# Editing an antibody Fv against a clostridial anti-sigma factor antagonist

The starting design is an antibody Fv that sits across several helices and neighboring loops of its target, an anti-sigma factor antagonist from Clostridia. Every structure and binding outcome here comes from computation, not from measurement.

Target sequence: MRLLHKKIGNTLVIRPEGELDMSVAEPFRQGVDQLLEQHPGCDLCLDLEAVSFIDSSGLGVILGRYKKLSATRLKMSICSPRPPVKRILELSGVMRIMPVYDSLEQLAQM

Starting design: VH: QVQLVQSGAEVKKPGSSVKVSCKASGYTISDDATHWVRQAPGQGLEWIGYIFPELDIIEYNQKFKDKATITADESTNTAYMELSSLRSEDTAVYYCARLDIDGSYWGQGTLVTVSS VL: DIQMTQSPSTLSASVGDRVTITCSASSSSGLFHWYQQKPGKAPKLLIYTADYRQSGVPARFSGSGSGTEFTLTISSLQPDDFATYYCHQWDFSRYTFGQGTKVEVK

Folding the sequences together gives this model.
């Protein structure tokens, strides 16, 4: 899975595309982990602007990266979720444990 | 294609234990929760618990906390549920399942009968 | 802790009837689903996130509700719809089924 990415300050921003479901969970997880290894000590933001749907496997990757980053006192956030994905993040409980920003510009002002 | 295949029916005496297996194919068992749900004859569905290996989470319904032990073996892509100290009221069909946001995938069920 | 209460427990109906099943949750958090189960078979997902039909589910099935009160409606009951229906609520910490509603031939 090709993952567009960039840094804003000390935050690695990763932008997956399409549906984050069981068909892509493993390559998505591996891609994020590889980028985190290449950028040690960075916080993580997942930019979900290009994500149309997320299932429990995709949520598991998000939560797994949260747990991994928290173990080293690094932060994780989400930006730009489309309304259907944002509803899933809210009801599943992800928004209770990490910030969700409306836009990437909101993250950059921090 | 996602499939969950369970071990066969078991007949057990009270006080014994049983271990039910659930082999997954079409996905990696570590990447999602595997649930266990039981249904006693003529009764409704009862959620027992789940294991989510990548998150290192095992959660139990409080009712089954001292009855069930849920594990997974990532090398064989198989989840397990062991029931201890079996009693006649534990007679039920036991399902493993992947309970997703927009889908559900269930094993065929395993009948566990507890009788003397 | 979280309780899911369905009403009614049993419902006698005829083909063509409008059927309404309600589910009350003791807590307003979590994703809310409806399942159908026929004798001898595993449950099948009908409605996810309160009001979205699963692929292949006929348009006569609809879900509604939010917070703690949810409804499953079958607009015109068909012979294939005689089954038991379960509501289900989950988040990452809890999964709970209602006690079920059996829809049977009048």
């Amino acid at each position: 899975m090709r993952l567009l990415h960039k840094k804003i300050g000390n935050t690695l921003v990763i932008r997956p595309e399409g549906e984050l479901d069981m068909s892509v969970a493993e390559p998505f997880r591996q891609g994020v982990d590889q980028l985190l290894e290449q950028h040690p000590g960075c916080d993580l933001c997942l930019d979900l602007e290009a994500v149309s749907f997320i299932d429990s496997s995709g949520l598991g990757v998000i939560l797994g990266r949260y747990k991994k980053l928290s173990a080293t006192r690094l932060k994780m956030s989400i930006c730009s979720p489309r309304p259907p994905v944002k509803r899933i993040l809210e009801l599943s409980g992800v928004m209770r444990i990490m910030p969700v920003y409306d836009s990437l510009e909101q993250l950059a002002q921090m | 294609q996602v499939q969950l295949v369970q071990s066969g029916a078991e007949v057990k005496k009270p006080g014994s234990s049983v271990k039910v297996s659930c082999k997954a194919s079409g996905y990696t068992i570590s990447d999602d929760a595997t649930h266990w749900v039981r249904q006693a004859p003529g009764q409704g569905l009862e959620w027992i618990g789940y294991i989510f290996p990548e998150l290192d989470i095992i959660e139990y319904n409080q009712k089954f906390k001292d009855k069930a032990t849920i594990t997974a073996d990532e090398s064989t892509n198989t989840a397990y549920m062991e029931l201890s100290s079996l009693r006649s009221e534990d007679t039920a069909v036991y399902y493993c399942a992947r309970l997703d946001i927009d889908g559900s995938y269930w094993g065929q069920g395993t009948l566990v009968t507890v009788s003397s | 802790d979280i309780q899911m209460t369905q009403s009614p427990s049993t419902l006698s109906a005829s083909v063509g009837d409008r059927v309404t099943i309600t589910c009350s949750a003791s807590s307003s958090s979590g994703l809310f689903h409806w399942y159908q189960q026929k004798p001898g078979k595993a449950p099948k997902l009908l409605i996810y996130t309160a009001d979205y039909r699963q692929s292949g589910v006929p348009a006569r099935f609809s879900g509604s509700g939010s917070g703690t009160e949810f409804t499953l409606t079958i607009s015109s009951l068909q012979p294939d719809d005689f089954a038991t229906y379960y509501c289900h609520q989950w988040d990452f910490s809890r999964y709970t089924f209602g006690q079920g509603t059996k829809v049977e031939v009048k």

Residues are numbered sequentially along each chain, with no antibody numbering scheme, and binder residues are marked VH or VL.

CDR-H3 lies over target Met22, Phe53 and the stretch from Asp55 to Ser57. CDR-H2 runs along the helix bearing target Gly60 and Leu63, while VL covers the region around target Leu91 and Ser92. Acidic residues on both chains form salt bridges with the target's arginines and a lysine.

## VH p.Ile101Leu

What happens when this CDR-H3 isoleucine becomes its isomer? VH p.Ile101Leu ranks worse than the starting design. Isoleucine packs against target Asp55 and Ile88, whereas the leucine variant has no reliable predicted pose. Leucine is equally hydrophobic but branches farther from the backbone, so shape probably matters here.

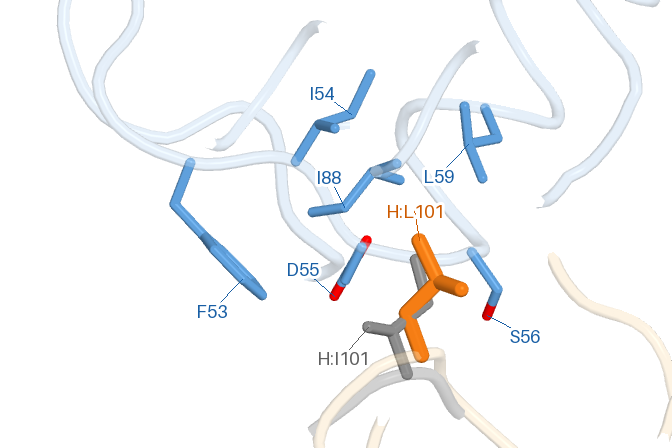
VH p.Ile101Leu near target Phe53, Asp55 and Ile88, with the old side chain in gray, the new one in orange and target residues in blue. Here and below, any dashes link polar atoms that lie close in one sampled model; the description keeps to bonds found in a majority of the models.

## VH p.Asp100Glu

How does a longer acid fare in CDR-H3? The calculation disfavors VH p.Asp100Glu. Although it lies near the like charge of target Asp55, the aspartate packs there and hydrogen-bonds to target Ser56, including its backbone. With glutamate, the complex cannot be modelled with confidence. The extra methylene may spoil the hydrogen-bond geometry while keeping the repulsion.

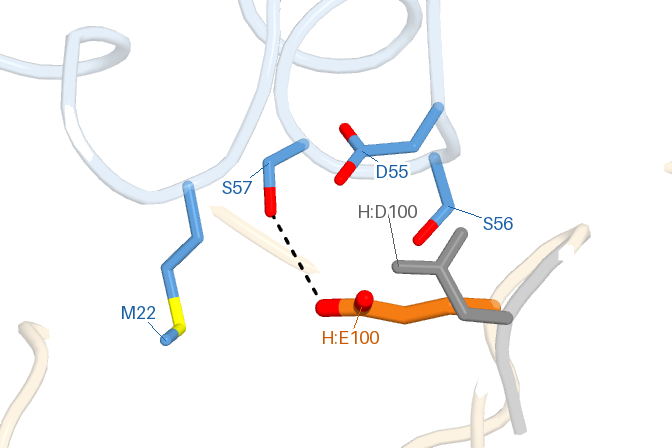
VH p.Asp100Glu beside target Asp55, Ser56 and Ser57.

## VL p.Tyr52Asn

What follows from replacing a CDR-L2 ring with a small amide? VL p.Tyr52Asn underperforms in silico. The tyrosine only grazes target Arg87, yet the variant's placement on the target becomes uncertain. So slight a contact does not explain the result.

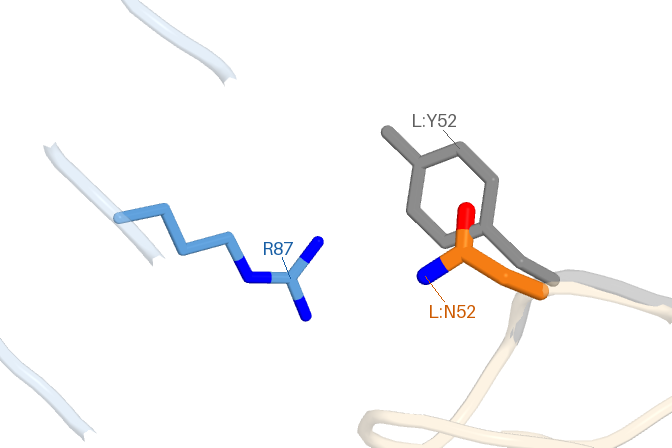
VL p.Tyr52Asn next to target Arg87.

## VH p.Leu55Asp

How does another acid suit CDR-H2? VH p.Leu55Asp is predicted to diminish binding. Leucine rests on target Leu63 and makes a backbone-mediated hydrogen bond with target Lys67. Aspartate might seem a good partner for that lysine, but no dependable pose emerges. Putting a charge against a hydrophobic surface is the likely cost.

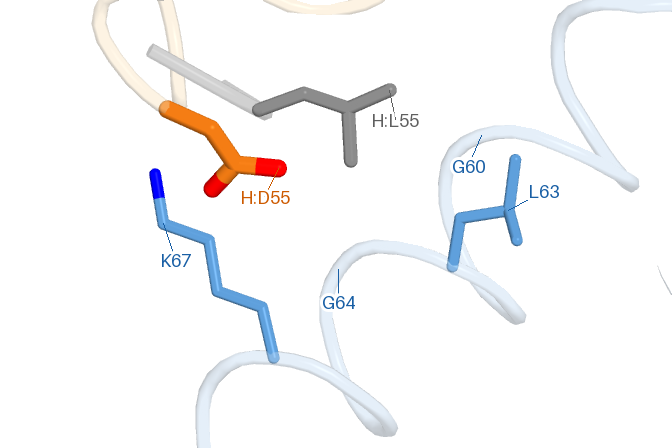
VH p.Leu55Asp with target Gly60, Leu63 and Lys67.

## VH p.Tyr105Leu

What does an aliphatic side chain do at the end of CDR-H3? VH p.Tyr105Leu ranks below the starting design. Tyrosine packs on target Met22, and the leucine variant lacks a well-defined binding mode. Methionine often pairs well with aromatic rings, and leucine may offer too little surface to substitute.

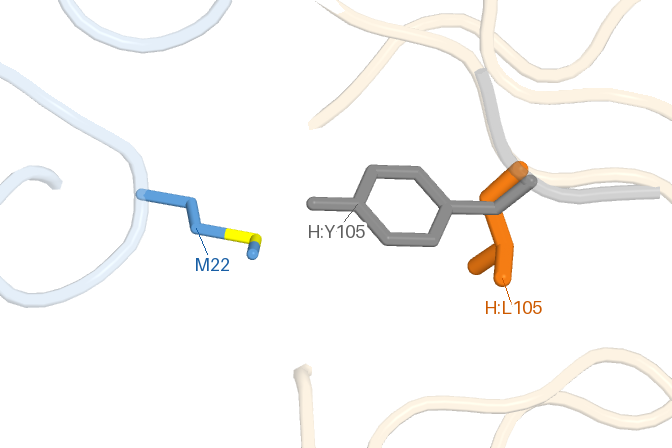
VH p.Tyr105Leu beside target Met22.

## VL p.Ser29Glu

What is the effect of adding an acid to CDR-L1? VL p.Ser29Glu is favored by the calculation and is carried forward as the best design so far. Serine makes no lasting contact with the target, while glutamate forms a salt bridge with target Arg96. The longer, charged side chain appears to add an interaction at a position with little to lose.

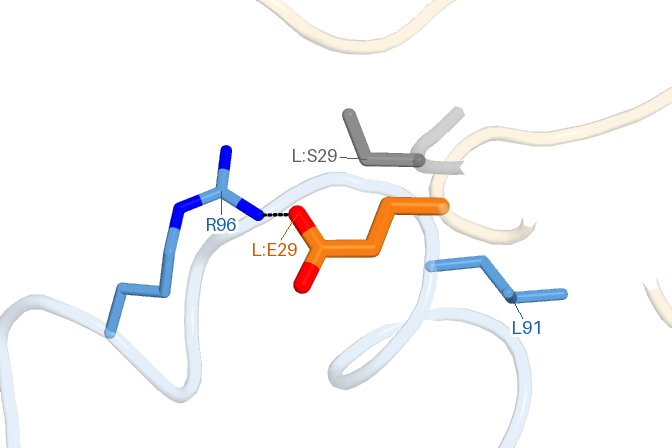
VL p.Ser29Glu near target Leu91 and Arg96.

## VH p.Phe52Tyr

How much does one hydroxyl matter in CDR-H2? VH p.Phe52Tyr ranks far worse than the best design so far. Phenylalanine lies on target Gly60, where the absence of a side chain lets a ring approach the helix closely. The tyrosine variant cannot be placed reliably, perhaps because this close fit leaves no room or polar partner for the hydroxyl.

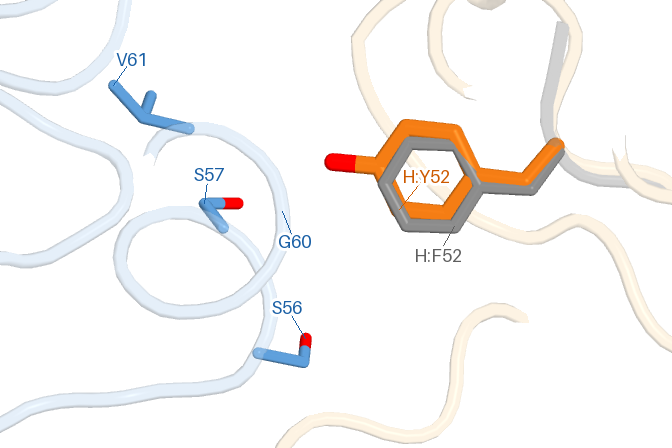
VH p.Phe52Tyr among target Ser56, Ser57, Gly60 and Val61.

## VH p.Phe52Ile

What about a branched hydrophobe at the same position? The calculation strongly disfavors VH p.Phe52Ile. The ring that covers target Gly60 is gone, and no trustworthy pose results. Together with the tyrosine variant, this suggests that the site prefers a side chain that is both flat and entirely nonpolar.

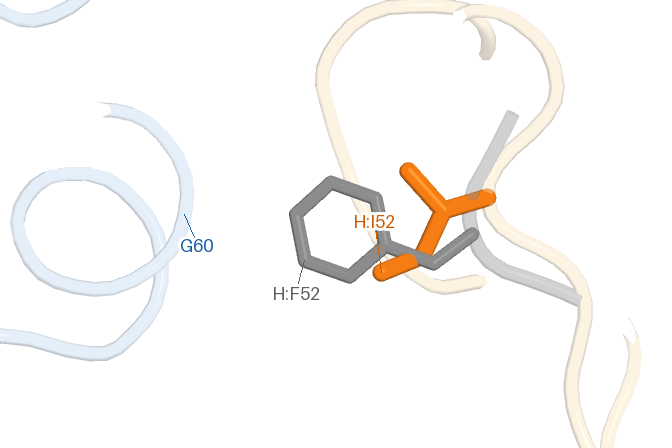
VH p.Phe52Ile facing target Gly60.

## VH p.Arg98Trp

How does an indole compare with arginine in CDR-H3? VH p.Arg98Trp ranks about level with the best design so far and is not kept. Both side chains pack on target Met22, and a hydrogen bond to target Ser57 gives way to one with Ser56. VH Asp100 also stops packing on that Ser56. The gains and losses seem to cancel.

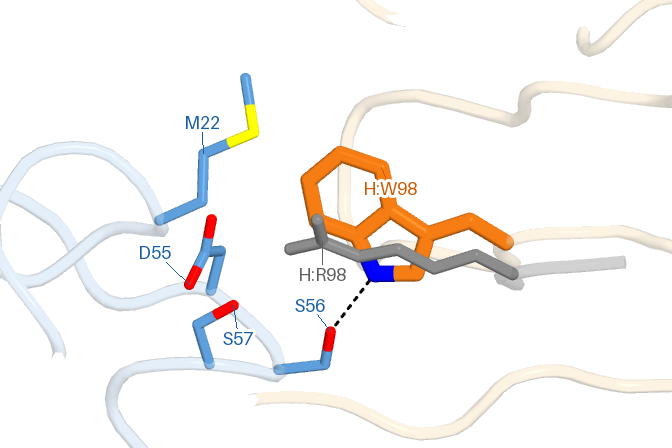
VH p.Arg98Trp with target Met22, Asp55, Ser56 and Ser57.

## VH p.Asp102Arg

What does a charge reversal do in CDR-H3? VH p.Asp102Arg is predicted to boost binding greatly and becomes the best design so far. Aspartate only packs on target Phe53, while arginine keeps that contact and adds a salt bridge to target Glu19. A long, positive side chain plausibly suits these acidic loops. The gain comes even though VH Arg98 loses its hydrogen bond to target Ser57 and VH Asp100 its packing on target Ser56.

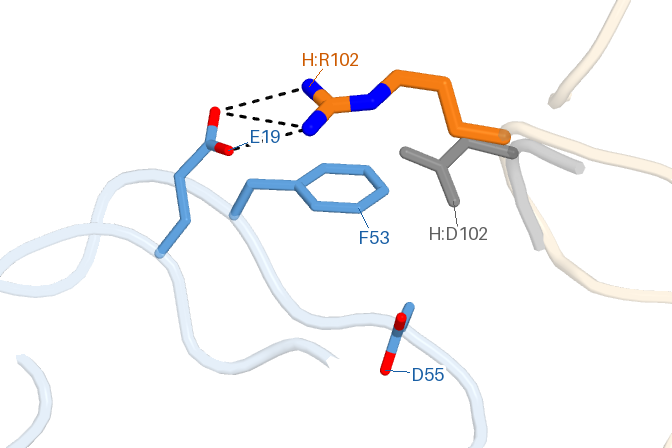
VH p.Asp102Arg near target Glu19, Phe53 and Asp55.

## VH p.Phe52Ile alongside VH Arg102

How does isoleucine fare in CDR-H2 now that CDR-H3 has changed? VH p.Phe52Ile again underperforms by a wide margin in silico. The ring over target Gly60 is removed, and the pose is once more uncertain. The salt bridge gained elsewhere apparently cannot compensate.

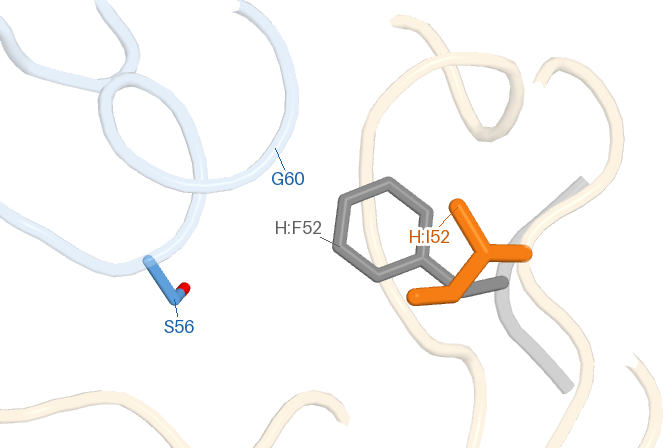
VH p.Phe52Ile near target Ser56 and Gly60.

## VH p.Tyr27Ala

What comes of trimming a CDR-H1 ring to a methyl group? VH p.Tyr27Ala leaves the ranking essentially unchanged and is not adopted. Tyrosine packs on target Met22 in the best design so far, and alanine hardly reaches it. VH Arg98 also leaves that methionine, and VH Leu55 loses contact with target Gly60. However, VH Tyr105 now packs on the methionine, which may offset the losses.

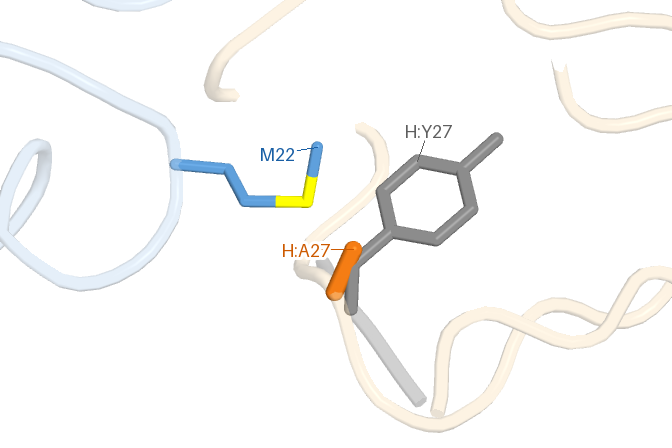
VH p.Tyr27Ala next to target Met22.

## VL p.Leu31Asp

How does a second acidic edit in CDR-L1 turn out? VL p.Leu31Asp ranks much worse than the best design so far. Leucine nestles against target Ile88, Leu91 and Ser92, and with aspartate no convincing complex is predicted. Unlike VL position 29, this one faces a largely hydrophobic patch, where burying a carboxylate is probably costly.

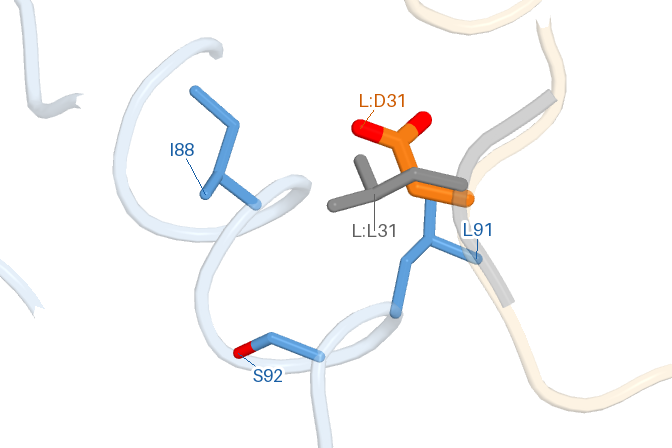
VL p.Leu31Asp against target Ile88, Leu91 and Ser92.

## VL p.Phe92Ile

What changes when isoleucine replaces the CDR-L3 phenylalanine? VL p.Phe92Ile is predicted to diminish binding sharply. The ring spans target Ser56, Leu59 and Leu63. Isoleucine keeps only Leu63 of these, though it packs on target Ser92 and forms a backbone-to-backbone hydrogen bond with it. VH Tyr27 also loses contact with target Met22. The smaller side chain likely fills the space less well.

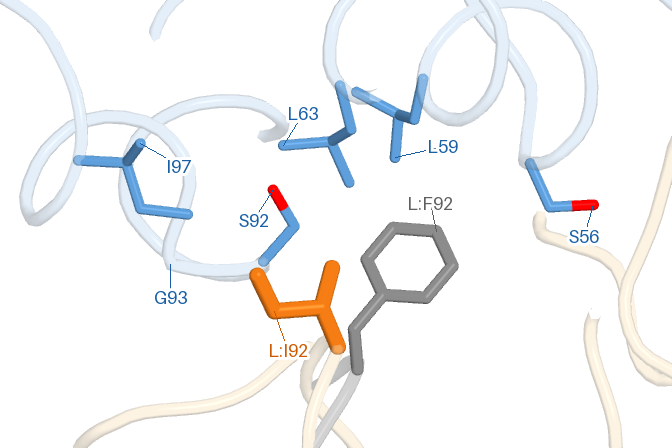
VL p.Phe92Ile among target Ser56, Leu59, Leu63 and Ser92.

## VH p.Asp31Arg

What does a charge reversal do in CDR-H1? VH p.Asp31Arg outperforms the best design so far in silico and is kept. Aspartate packs on target Met22 and forms a salt bridge with target Arg29, whereas arginine packs against Arg29 despite their like charges. These local contacts do not explain the gain.

Elsewhere, VH Asp56 gains packing and a salt bridge with target Lys67, and VH Ile101 gains a backbone hydrogen bond with target Asp55. Against that, VH Tyr27 leaves target Met22, VH Asp32 loses its hydrogen bond to target Ser56, and VH Glu54 loses a salt bridge to target Arg29. The benefit may come from a broader resettling of the interface.

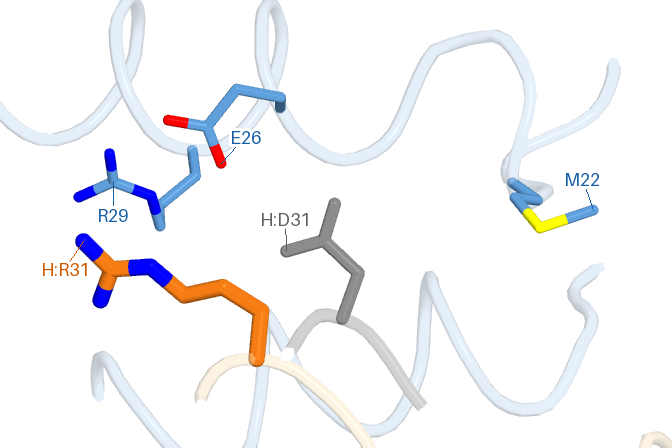
VH p.Asp31Arg near target Met22, Glu26 and Arg29.

## The final design

The best design overall combines VL p.Ser29Glu with VH p.Asp31Arg/p.Asp102Arg. It ranks far better than the start, and its interface is predicted with confidence.

Final design: VH: QVQLVQSGAEVKKPGSSVKVSCKASGYTISRDATHWVRQAPGQGLEWIGYIFPELDIIEYNQKFKDKATITADESTNTAYMELSSLRSEDTAVYYCARLDIRGSYWGQGTLVTVSS VL: DIQMTQSPSTLSASVGDRVTITCSASSSEGLFHWYQQKPGKAPKLLIYTADYRQSGVPARFSGSGSGTEFTLTISSLQPDDFATYYCHQWDFSRYTFGQGTKVEVK

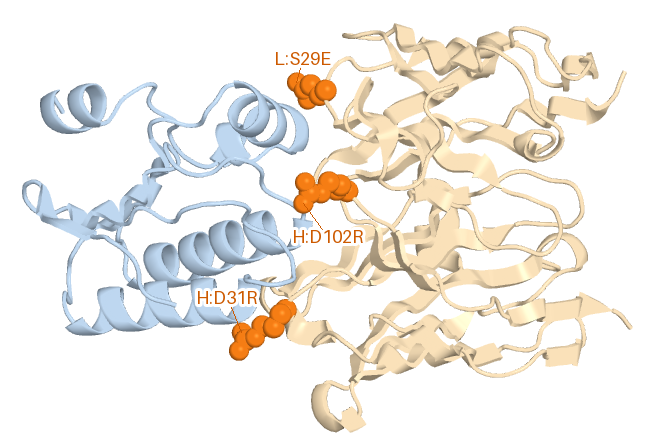
The final complex, with the target in pale blue, the binder in pale orange and the side chains that differ from the start as orange spheres.

## What this target wants from a binder

The predictions favor closely fitted nonpolar side chains: VH Phe52 over target Gly60, VH Leu55 on target Leu63, VH Ile101 by target Ile88, and VL Leu31 against target Ile88 and Leu91. They also favor keeping the rings of VL Phe92, VH Tyr105 and VL Tyr52, and the short acid VH Asp100 beside target Ser56. VH positions 27 and 98 tolerate the substitutions tried.

Around this core, the calculation rewards long side chains that reach opposite charges. VH Arg102 pairs with target Glu19 and, in the final design, Asp21, while VL Glu29 pairs with target Arg96. Arginine is also preferred at VH position 31, for less clear reasons.

The predictions argue against putting acids on the hydrophobic patches, swapping contacting rings for branched side chains, and assuming that a conservative edit is harmless where the fit is close.